# A minibinder against the ferric uptake regulation protein

Let's begin with the surface that our binder covered on its target, the ferric uptake regulation protein from Pseudomonadota. It ran from a helical patch of alanines and leucines, past the end of another helix and its adjoining loop, to a pair of acidic side chains. A 63-residue minibinder laid two helices across it.

The target sequence: MPAMPALAALHDNAIRLIRDRDAIATAARVQVLRLLLATHATVSHQSLTQAALDEGQPLDKVTLYRVLDWLVAQGLAHSVTGQDRVRRFGIADVHHGHAHFECDACGQLFCLPERASLPMPAAPDGFEARRVDITIHGRCAACARTARSNVLT

The starting binder: SREELEEKFEFYAVNAIYNFDMLLKMMRRNGKGKAPLSRVDHFAGEFEHNYSDAMEYYRRLKQ

Backbone model:
Amino acid sequence: MPAMPALAALHDNAIRLIRDRDAIATAARVQVLRLLLATHATVSHQSLTQAALDEGQPLDKVTLYRVLDWLVAQGLAHSVTGQDRVRRFGIADVHHGHAHFECDACGQLFCLPERASLPMPAAPDGFEARRVDITIHGRCAACARTARSNVLT
Amino acid sequence: SREELEEKFEFYAVNAIYNFDMLLKMMRRNGKGKAPLSRVDHFAGEFEHNYSDAMEYYRRLKQ
Repeated sequence: MPAMPALAALHDNAIRLIRDRDAIATAARVQVLRLLLATHATVSHQSLTQAALDEGQPLDKVTLYRVLDWLVAQGLAHSVTGQDRVRRFGIADVHHGHAHFECDACGQLFCLPERASLPMPAAPDGFEARRVDITIHGRCAACARTARSNVLT
Repeated sequence: SREELEEKFEFYAVNAIYNFDMLLKMMRRNGKGKAPLSRVDHFAGEFEHNYSDAMEYYRRLKQ
């Protein structure tokens, strides 16, 4: 296959997910969802703007925010705000769990894959829990490697 | 289920391949002074994470 079989697969997957909601797969909806599918970490709108530029298909901010809000409303994406108060978005399907890793050094919020059931903490009496969001804080692999190199120097 | 494991494997494998293609593109652009090293590092990191997850599901499928 040409150098684009992964892009075609991501494109087709994005279309399928949108149409499963009985919605129209507009070009902007497909592009934004495809970019979310392609990233391991949650991403800001600024990061998504850069990702679109990297592909050579730039996306204006108004369209991006409108599509992101729509994707969250459809349950196709979720948002989380990091310690830096920057809102970030990630895919909300079964391929990404409810857990994130926030690197204290670089500030990235990584989506952790679903490998096992996460415990549901008990809600107070009379409260009805809907979901649990878990964030692990520490140092990501890249930043941990940099720290180890500095010690050895 | 096996079908669920196959779906997860394919998802992360496709993502890994996409990010590797973008890594190669950014390496070429960086060599021409048209992209910063941070974009190269970004796609390298995305590749590493997706590849690692794909291999985890691959190992489970072999059992």

Every structure and binding outcome here was a computer prediction, and none was measured. Each design was made from the running best and compared with it.

## H49Y

Per the model, binding after H49Y moved upward from the start. His49, on the binder's second helix, had rested against target His40. Tyrosine kept that contact and also reached target Phe110. A larger, less polar ring may simply have suited the surface around His40. This design became the running best.

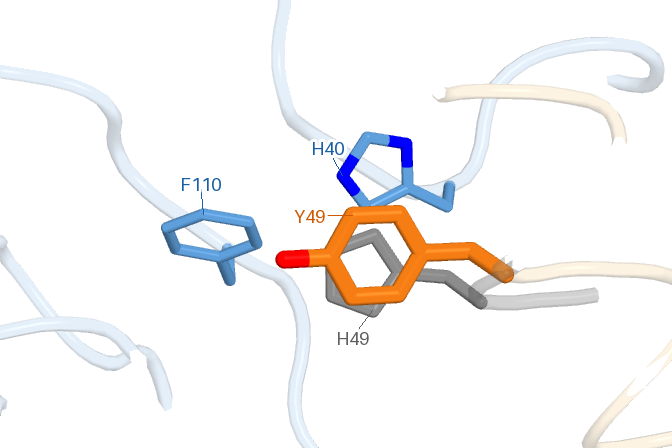
H49Y beside target His40 and Phe110, with the old side chain in gray, the new one in orange and target residues in blue. Here and below, any dashes link polar atoms that lie close in one sampled model; the discussion ignores those that don't recur across predictions.

## K8A + D21R + E46N

Bearing K8A + D21R + E46N, the binder was predicted to bind far less strongly. On its first helix, Lys8 had formed a salt bridge with target Glu114, and Asp21 had touched target Met4. On its second, Glu46 had hydrogen-bonded to target Thr39 and His40. The variant could not be placed reliably, so we cannot say which change did the damage. None was kept.

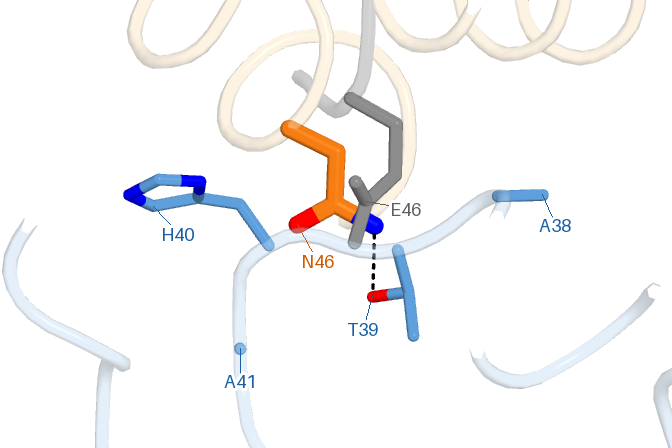
E46N with target Ala38, Thr39, His40 and Ala41.

## E46D

One would have expected the E46D variant to bind far more weakly than the running best. Aspartate kept the charge but was one carbon shorter. It held on to target Thr39 and lost all contact with target His40, which suggests that reach mattered here. Elsewhere, binder Tyr18 gained target Leu7, but binder Lys8 lost its salt bridge and Asn15 left target Ala38. Glu46 stayed.

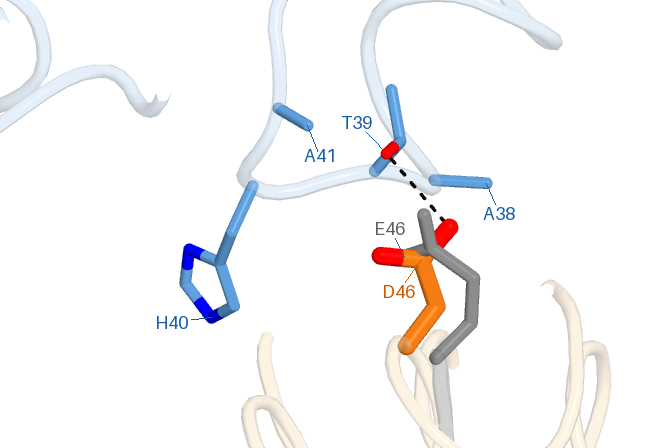
E46D beside the target stretch from Ala38 to Ala41.

## Y18Q

Modelled binding fell sharply after Y18Q. Tyr18, on the binder's first helix, had been doing two jobs, packing against target Met4, Leu10 and Ala38 while hydrogen-bonding to target Glu55. Glutamine presumably could not fill the space of that ring, although there was no dependable structure to check. The tyrosine was retained.

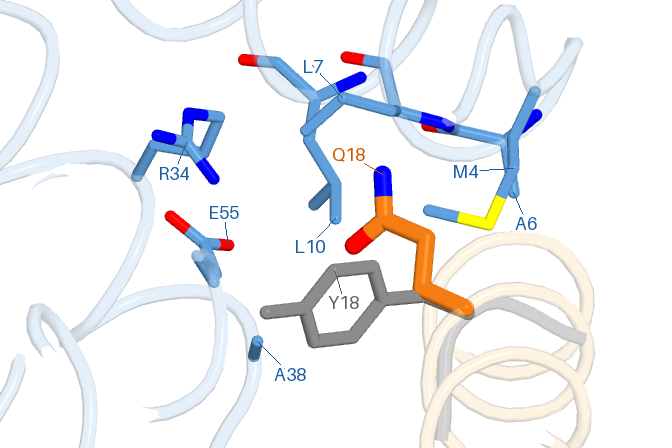
Y18Q laid onto the earlier design's pose, near target Met4, Leu10, Ala38 and Glu55.

## F43Y + Y49F + D53E

With F43Y + Y49F + D53E, the binder bound more strongly in the model. All three sat on its second helix. Phe43 had leaned on target Asp54, and tyrosine's hydroxyl added a hydrogen bond to that residue. Phe49 kept target His40 but let go of Phe110. Asp53 had grazed target Arg115, while Glu53 found no lasting partner in this structure.

Binder Asn15 and Glu46 also lost their packing against target Ala38 and His40, respectively. The new hydrogen bond was a plausible source of the gain, but it was not tested alone. All three changes went forward.

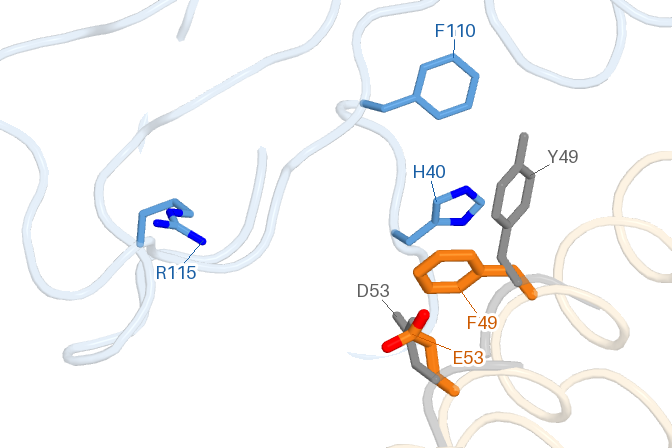
Y49F + D53E with target His40, Phe110 and Arg115.

## N15W + D21W + Y43N

The N15W + D21W + Y43N variant was expected to bind much more weakly. Binder Asn15 had hydrogen-bonded to the backbone of target Leu37, Asp21 had met target Met4, and Tyr43 had held target Asp54. No trustworthy arrangement emerged afterward. Two tryptophans may have crowded the first helix's face, or the missing ring at 43 may have mattered. The design was set aside.

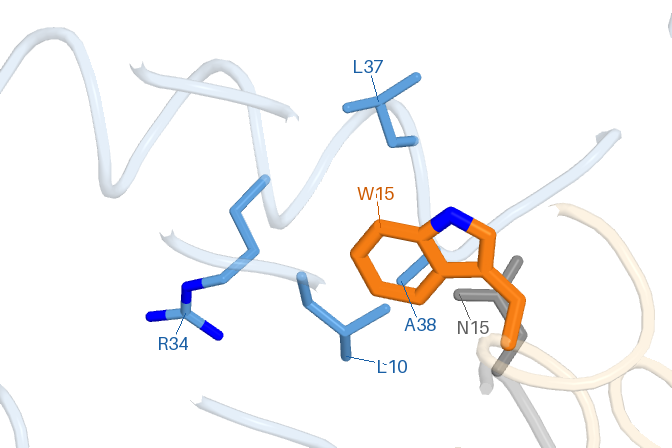
N15W among target Leu10, Arg34, Leu37 and Ala38.

## D21M + N50F + E56Y

Computed binding rose after D21M + N50F + E56Y. Where binder Asp21 had touched only target Met4, methionine reached Leu7 too. On the second helix, Asn50 had just brushed target Ala38, whereas phenylalanine settled against Ala38 and Thr39. Tyr56 lay against target Arg115, where glutamate had made no stable contact.

Meanwhile, binder Asn15 traded its hydrogen bond to the target's Leu37 backbone for packing on Ala38. Burying more surface probably helped, though no single change can take the credit. This became the running best.

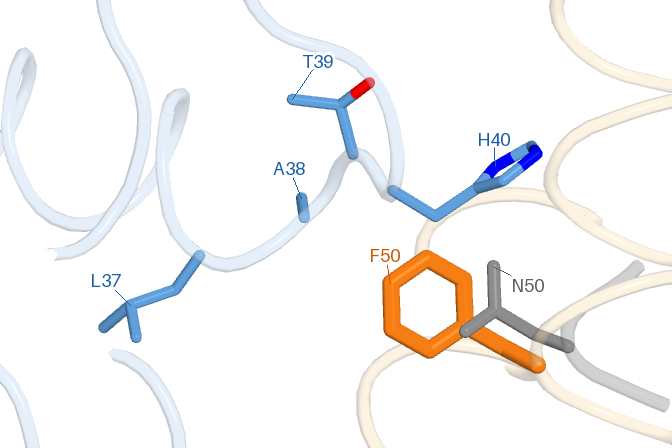
N50F beside target Leu37, Ala38, Thr39 and His40.

## M21A + F50S + Y57H

Carrying M21A + F50S + Y57H, the binder had about the same predicted strength. Ala21 touched target Ala3 in place of Met4 and Leu7, Ser50 gave up target Ala38 and Thr39, and His57 lost tyrosine's faint contact with target Arg115. Binder Asn15 regained its bond to the target backbone. Notice how little the lost packing cost, something the contacts did not really explain. The running best stood.

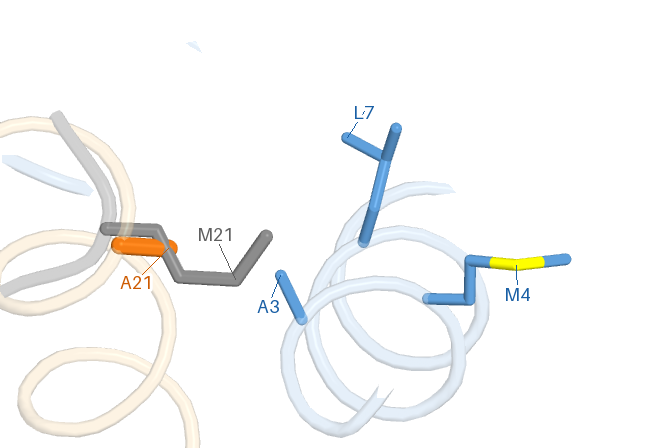
M21A with target Ala3, Met4 and Leu7.

## K8R + E46K + F50I

One would have expected far weaker binding from K8R + E46K + F50I. Binder Arg8 preserved the salt bridge to target Glu114 and added contact with His95. Lys46 lay against target Thr39 and His40, but replaced glutamate's hydrogen bonds to them with one to the Ala38 backbone. Ile50 touched target His40 instead of Ala38 and Thr39.

Elsewhere, binder Asn15 gained bonds to the target backbone, while Phe11 lost target Leu37 and Met21 lost target Leu7. A positive charge at 46 was one suspect, but the changes came together, and all were dropped.

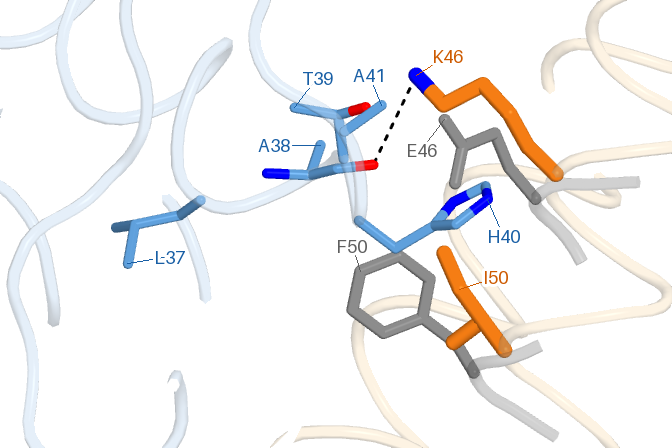
E46K + F50I along the target segment from Leu37 to Ala41.

## N15L

Per the model, binding after N15L moved neither up nor down to any real degree. Binder Asn15 had rested on target Ala38, and leucine touched Leu10 and Leu37 as well. A nonpolar side chain evidently fitted among these nonpolar neighbours, yet the extra contacts brought no clear benefit. Asn15 remained.

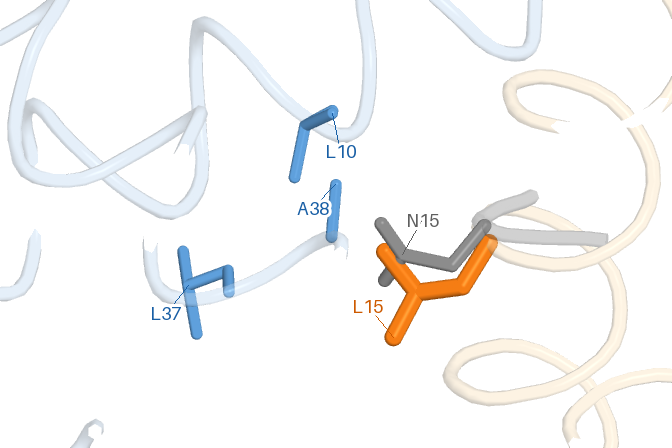
N15L against target Leu10, Leu37 and Ala38.

## E46L

Bearing E46L, the binder was predicted to bind with essentially unchanged strength. Leucine gave up glutamate's hydrogen bonds to target Thr39 and His40 but packed against both residues. So neither the charge nor those bonds were indispensable. Recall that aspartate had lost His40 altogether; perhaps leucine's packing across both residues made up for the bonds. Glu46 was kept.

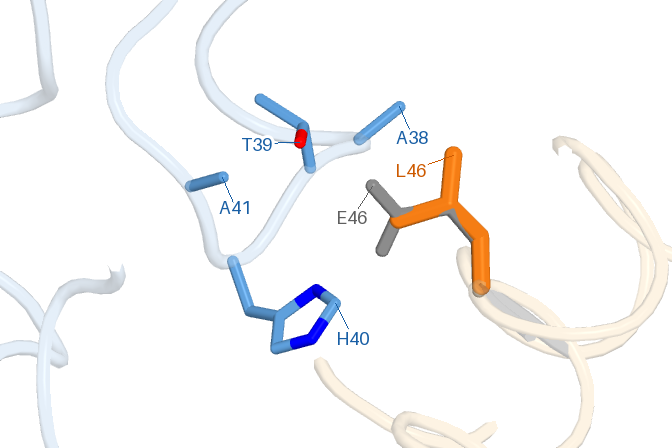
E46L next to target Thr39 and His40, flanked by Ala38 and Ala41.

## E53Q

The E53Q variant was expected to bind about as tightly as the running best. By this stage, binder Glu53 lay against target Pro113 and formed a salt bridge with Arg115. Neutral glutamine held neither, and binder Asn15 slipped off target Ala38. That salt bridge seemed to be worth little, as is common where water competes for the charges. The change was not adopted.

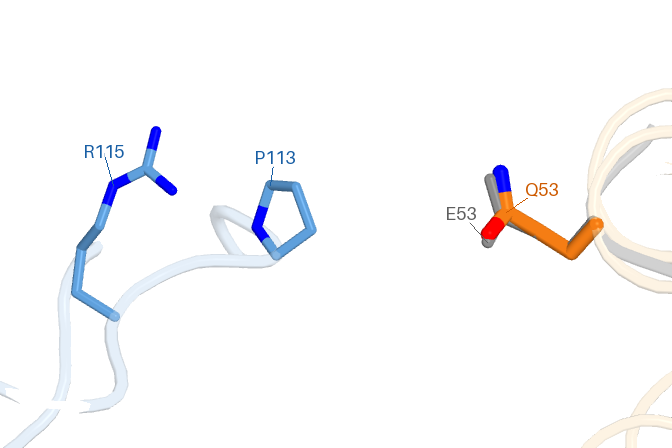
E53Q with target Pro113 and Arg115.

## M21Y + M26S + E46R

Predicted binding dropped steeply after M21Y + M26S + E46R. On the binder's first helix, Tyr21 met target Pro2 instead of Met4 and Leu7, and the short Ser26 lost methionine's contact with target Asp54. Arg46 still bonded to target Thr39 but lost His40. That echoed the aspartate design, although the other two changes could have contributed. The running best held.

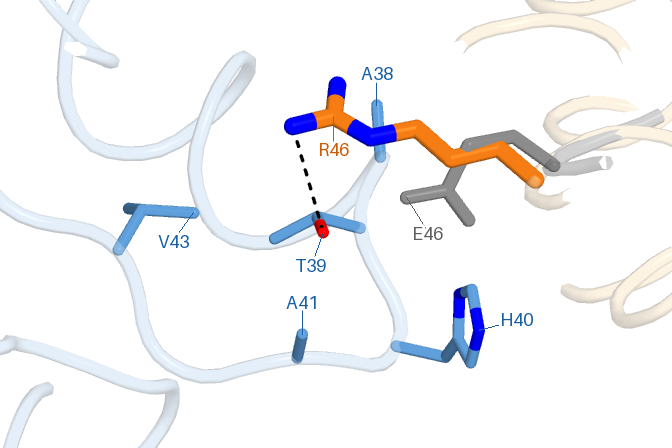
E46R near target Ala38, Thr39, His40, Ala41 and Val43.

## F49Y

With F49Y, the binder's modelled strength was about the same. Either ring rested on target His40, and this time tyrosine did not pick up target Phe110. Binder Asn15 lost its contact with target Ala38. The ring apparently supplied what mattered, with the hydroxyl optional, and Phe49 stayed.

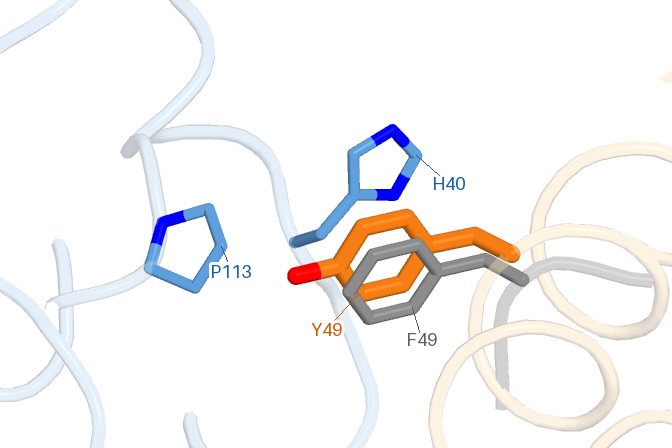
F49Y beside target His40 and Pro113.

## Y18E

One would have expected the Y18E variant to bind far more weakly. Binder Tyr18 had packed against target Leu10, Ala38 and Glu55, hydrogen-bonding to the last. The model found no convincing placement for the variant. As with glutamine, losing the ring was the likely problem, perhaps compounded by a negative charge near Glu55. The change was discarded.

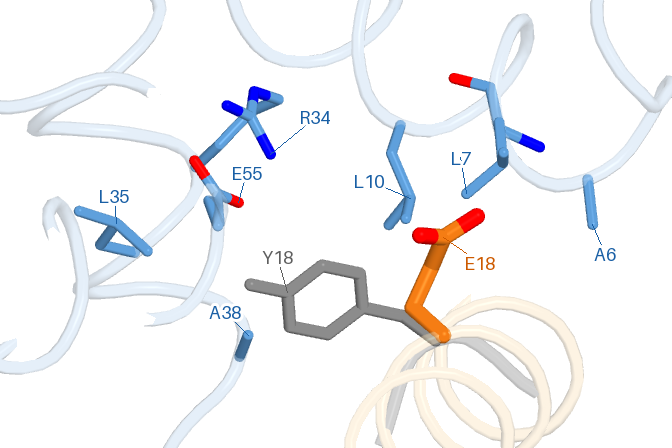
Y18E superimposed on the earlier design's pose, with target Leu7, Leu10, Ala38 and Glu55.

## K25H + R39S + F49N

In the model, binding moved downward after K25H + R39S + F49N. Binder Lys25 had hydrogen-bonded to the backbone of target Asp54 and Glu55, whereas histidine scarcely reached Asp54. Binder Arg39 had touched target Gln50 and formed a salt bridge with Asp54, and serine did neither. Asn49 stayed on target His40 and added a hydrogen bond. Removing two long, positive side chains from an acidic patch seemed the likeliest cause. None of the three went forward.

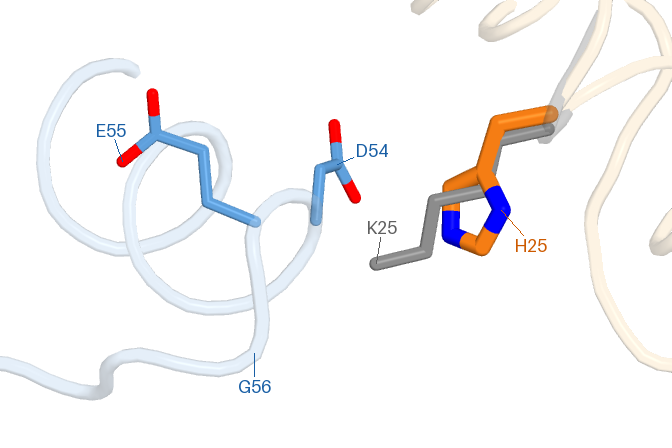
K25H with target Asp54, Glu55 and Gly56.

## Y43K

Bearing Y43K, the binder was computed to bind much less strongly. Tyr43 had both packed against target Asp54 and hydrogen-bonded to it. You might think lysine would pair with that acid, but it made no persistent target contact, and binder Met21 also lost target Leu7. The position appeared to need a ring's shape more than a complementary charge. Tyr43 remained.

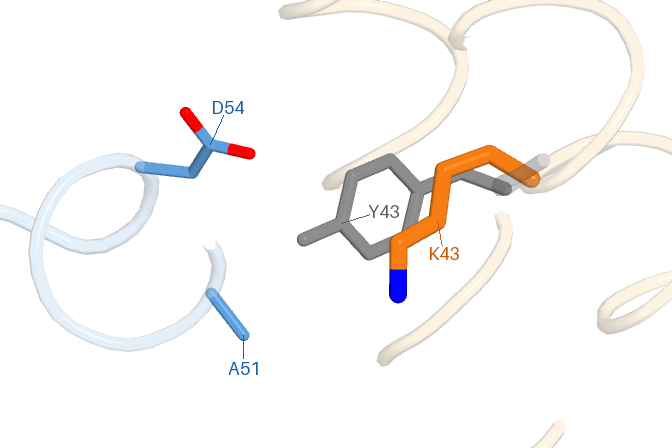
Y43K near target Ala51 and Asp54.

## V14D + D41N + Y56E

The V14D + D41N + Y56E variant was expected to bind roughly as tightly as the running best. On the first helix, Asp14 kept valine's contacts with target Ala6 and Leu10. Binder position 41 had no regular partner before or after, and Glu56 only skimmed target Arg115, where tyrosine had packed. The contacts did not explain why a charge was tolerated against that nonpolar patch. These changes were left behind.

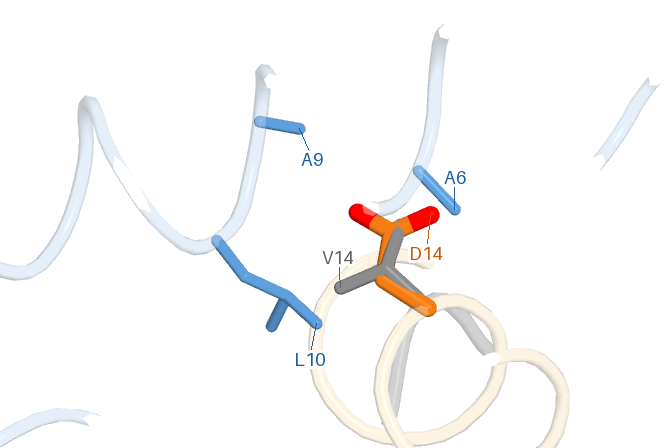
V14D against target Ala6, Ala9 and Leu10.

## M21I

Predicted binding stayed about level after M21I. The shorter, branched isoleucine touched target Ala3 instead of Met4 and Leu7, much as alanine had. This suggested that methionine's particular contacts were dispensable. Met21 was retained.

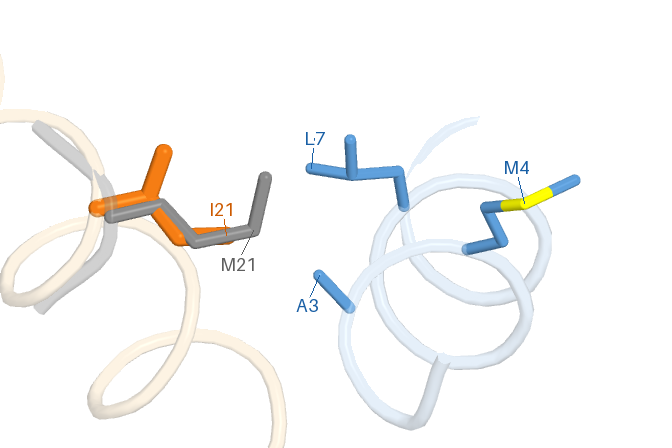
M21I beside target Ala3, Met4 and Leu7.

## D21M + F43Y + H49F + N50F + D53E + E56Y

That brings us to the best design overall, the one reached with D21M + N50F + E56Y. It also carried F43Y + H49F + D53E relative to the start. It was predicted to bind far better than the starting binder, and its interface was modelled with confidence.

Its sequence: SREELEEKFEFYAVNAIYNFMMLLKMMRRNGKGKAPLSRVDHYAGEFEFFYSEAMYYYRRLKQ

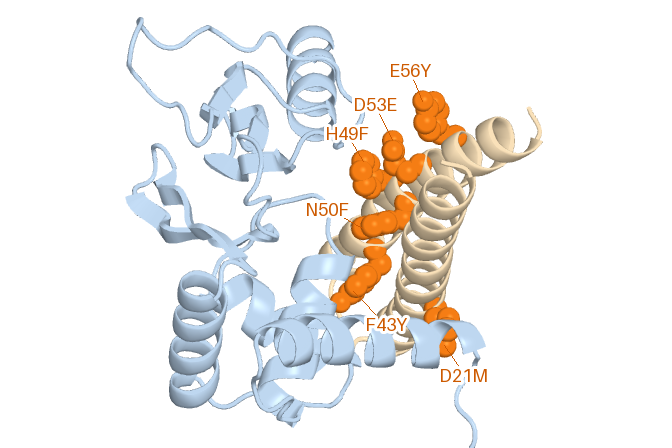
The whole final complex, with the target in pale blue, the binder in pale orange and side chains that differ from the start as orange spheres.

So what did this target want from a binder? The predictions favored two aromatic anchors. Binder Tyr18 lay against target Leu10 and Ala38 while bonding to Glu55, and binder Tyr43 lay against target Asp54 and bonded to it. Around those target acids, they also appeared to favor long, positive side chains at binder positions 25 and 39, though these were changed only in a group.

At the target's Thr39 and His40 loop, the predictions favored glutamate or leucine at binder position 46, reaching both residues, and phenylalanine or tyrosine at 49. Methionine at 21 and rings at 50 and 56 helped as a set, but each could be replaced in some design at little predicted cost. Binder positions 14, 15 and 53 also allowed some freedom.

The clearest things to avoid, by these predictions, were trading the ring at 18 for glutamine or glutamate, putting lysine at 43, and shortening 46 to aspartate. Positive charges at 46 and tryptophans at 15 and 21 also deserved caution, though that evidence came only from combined changes.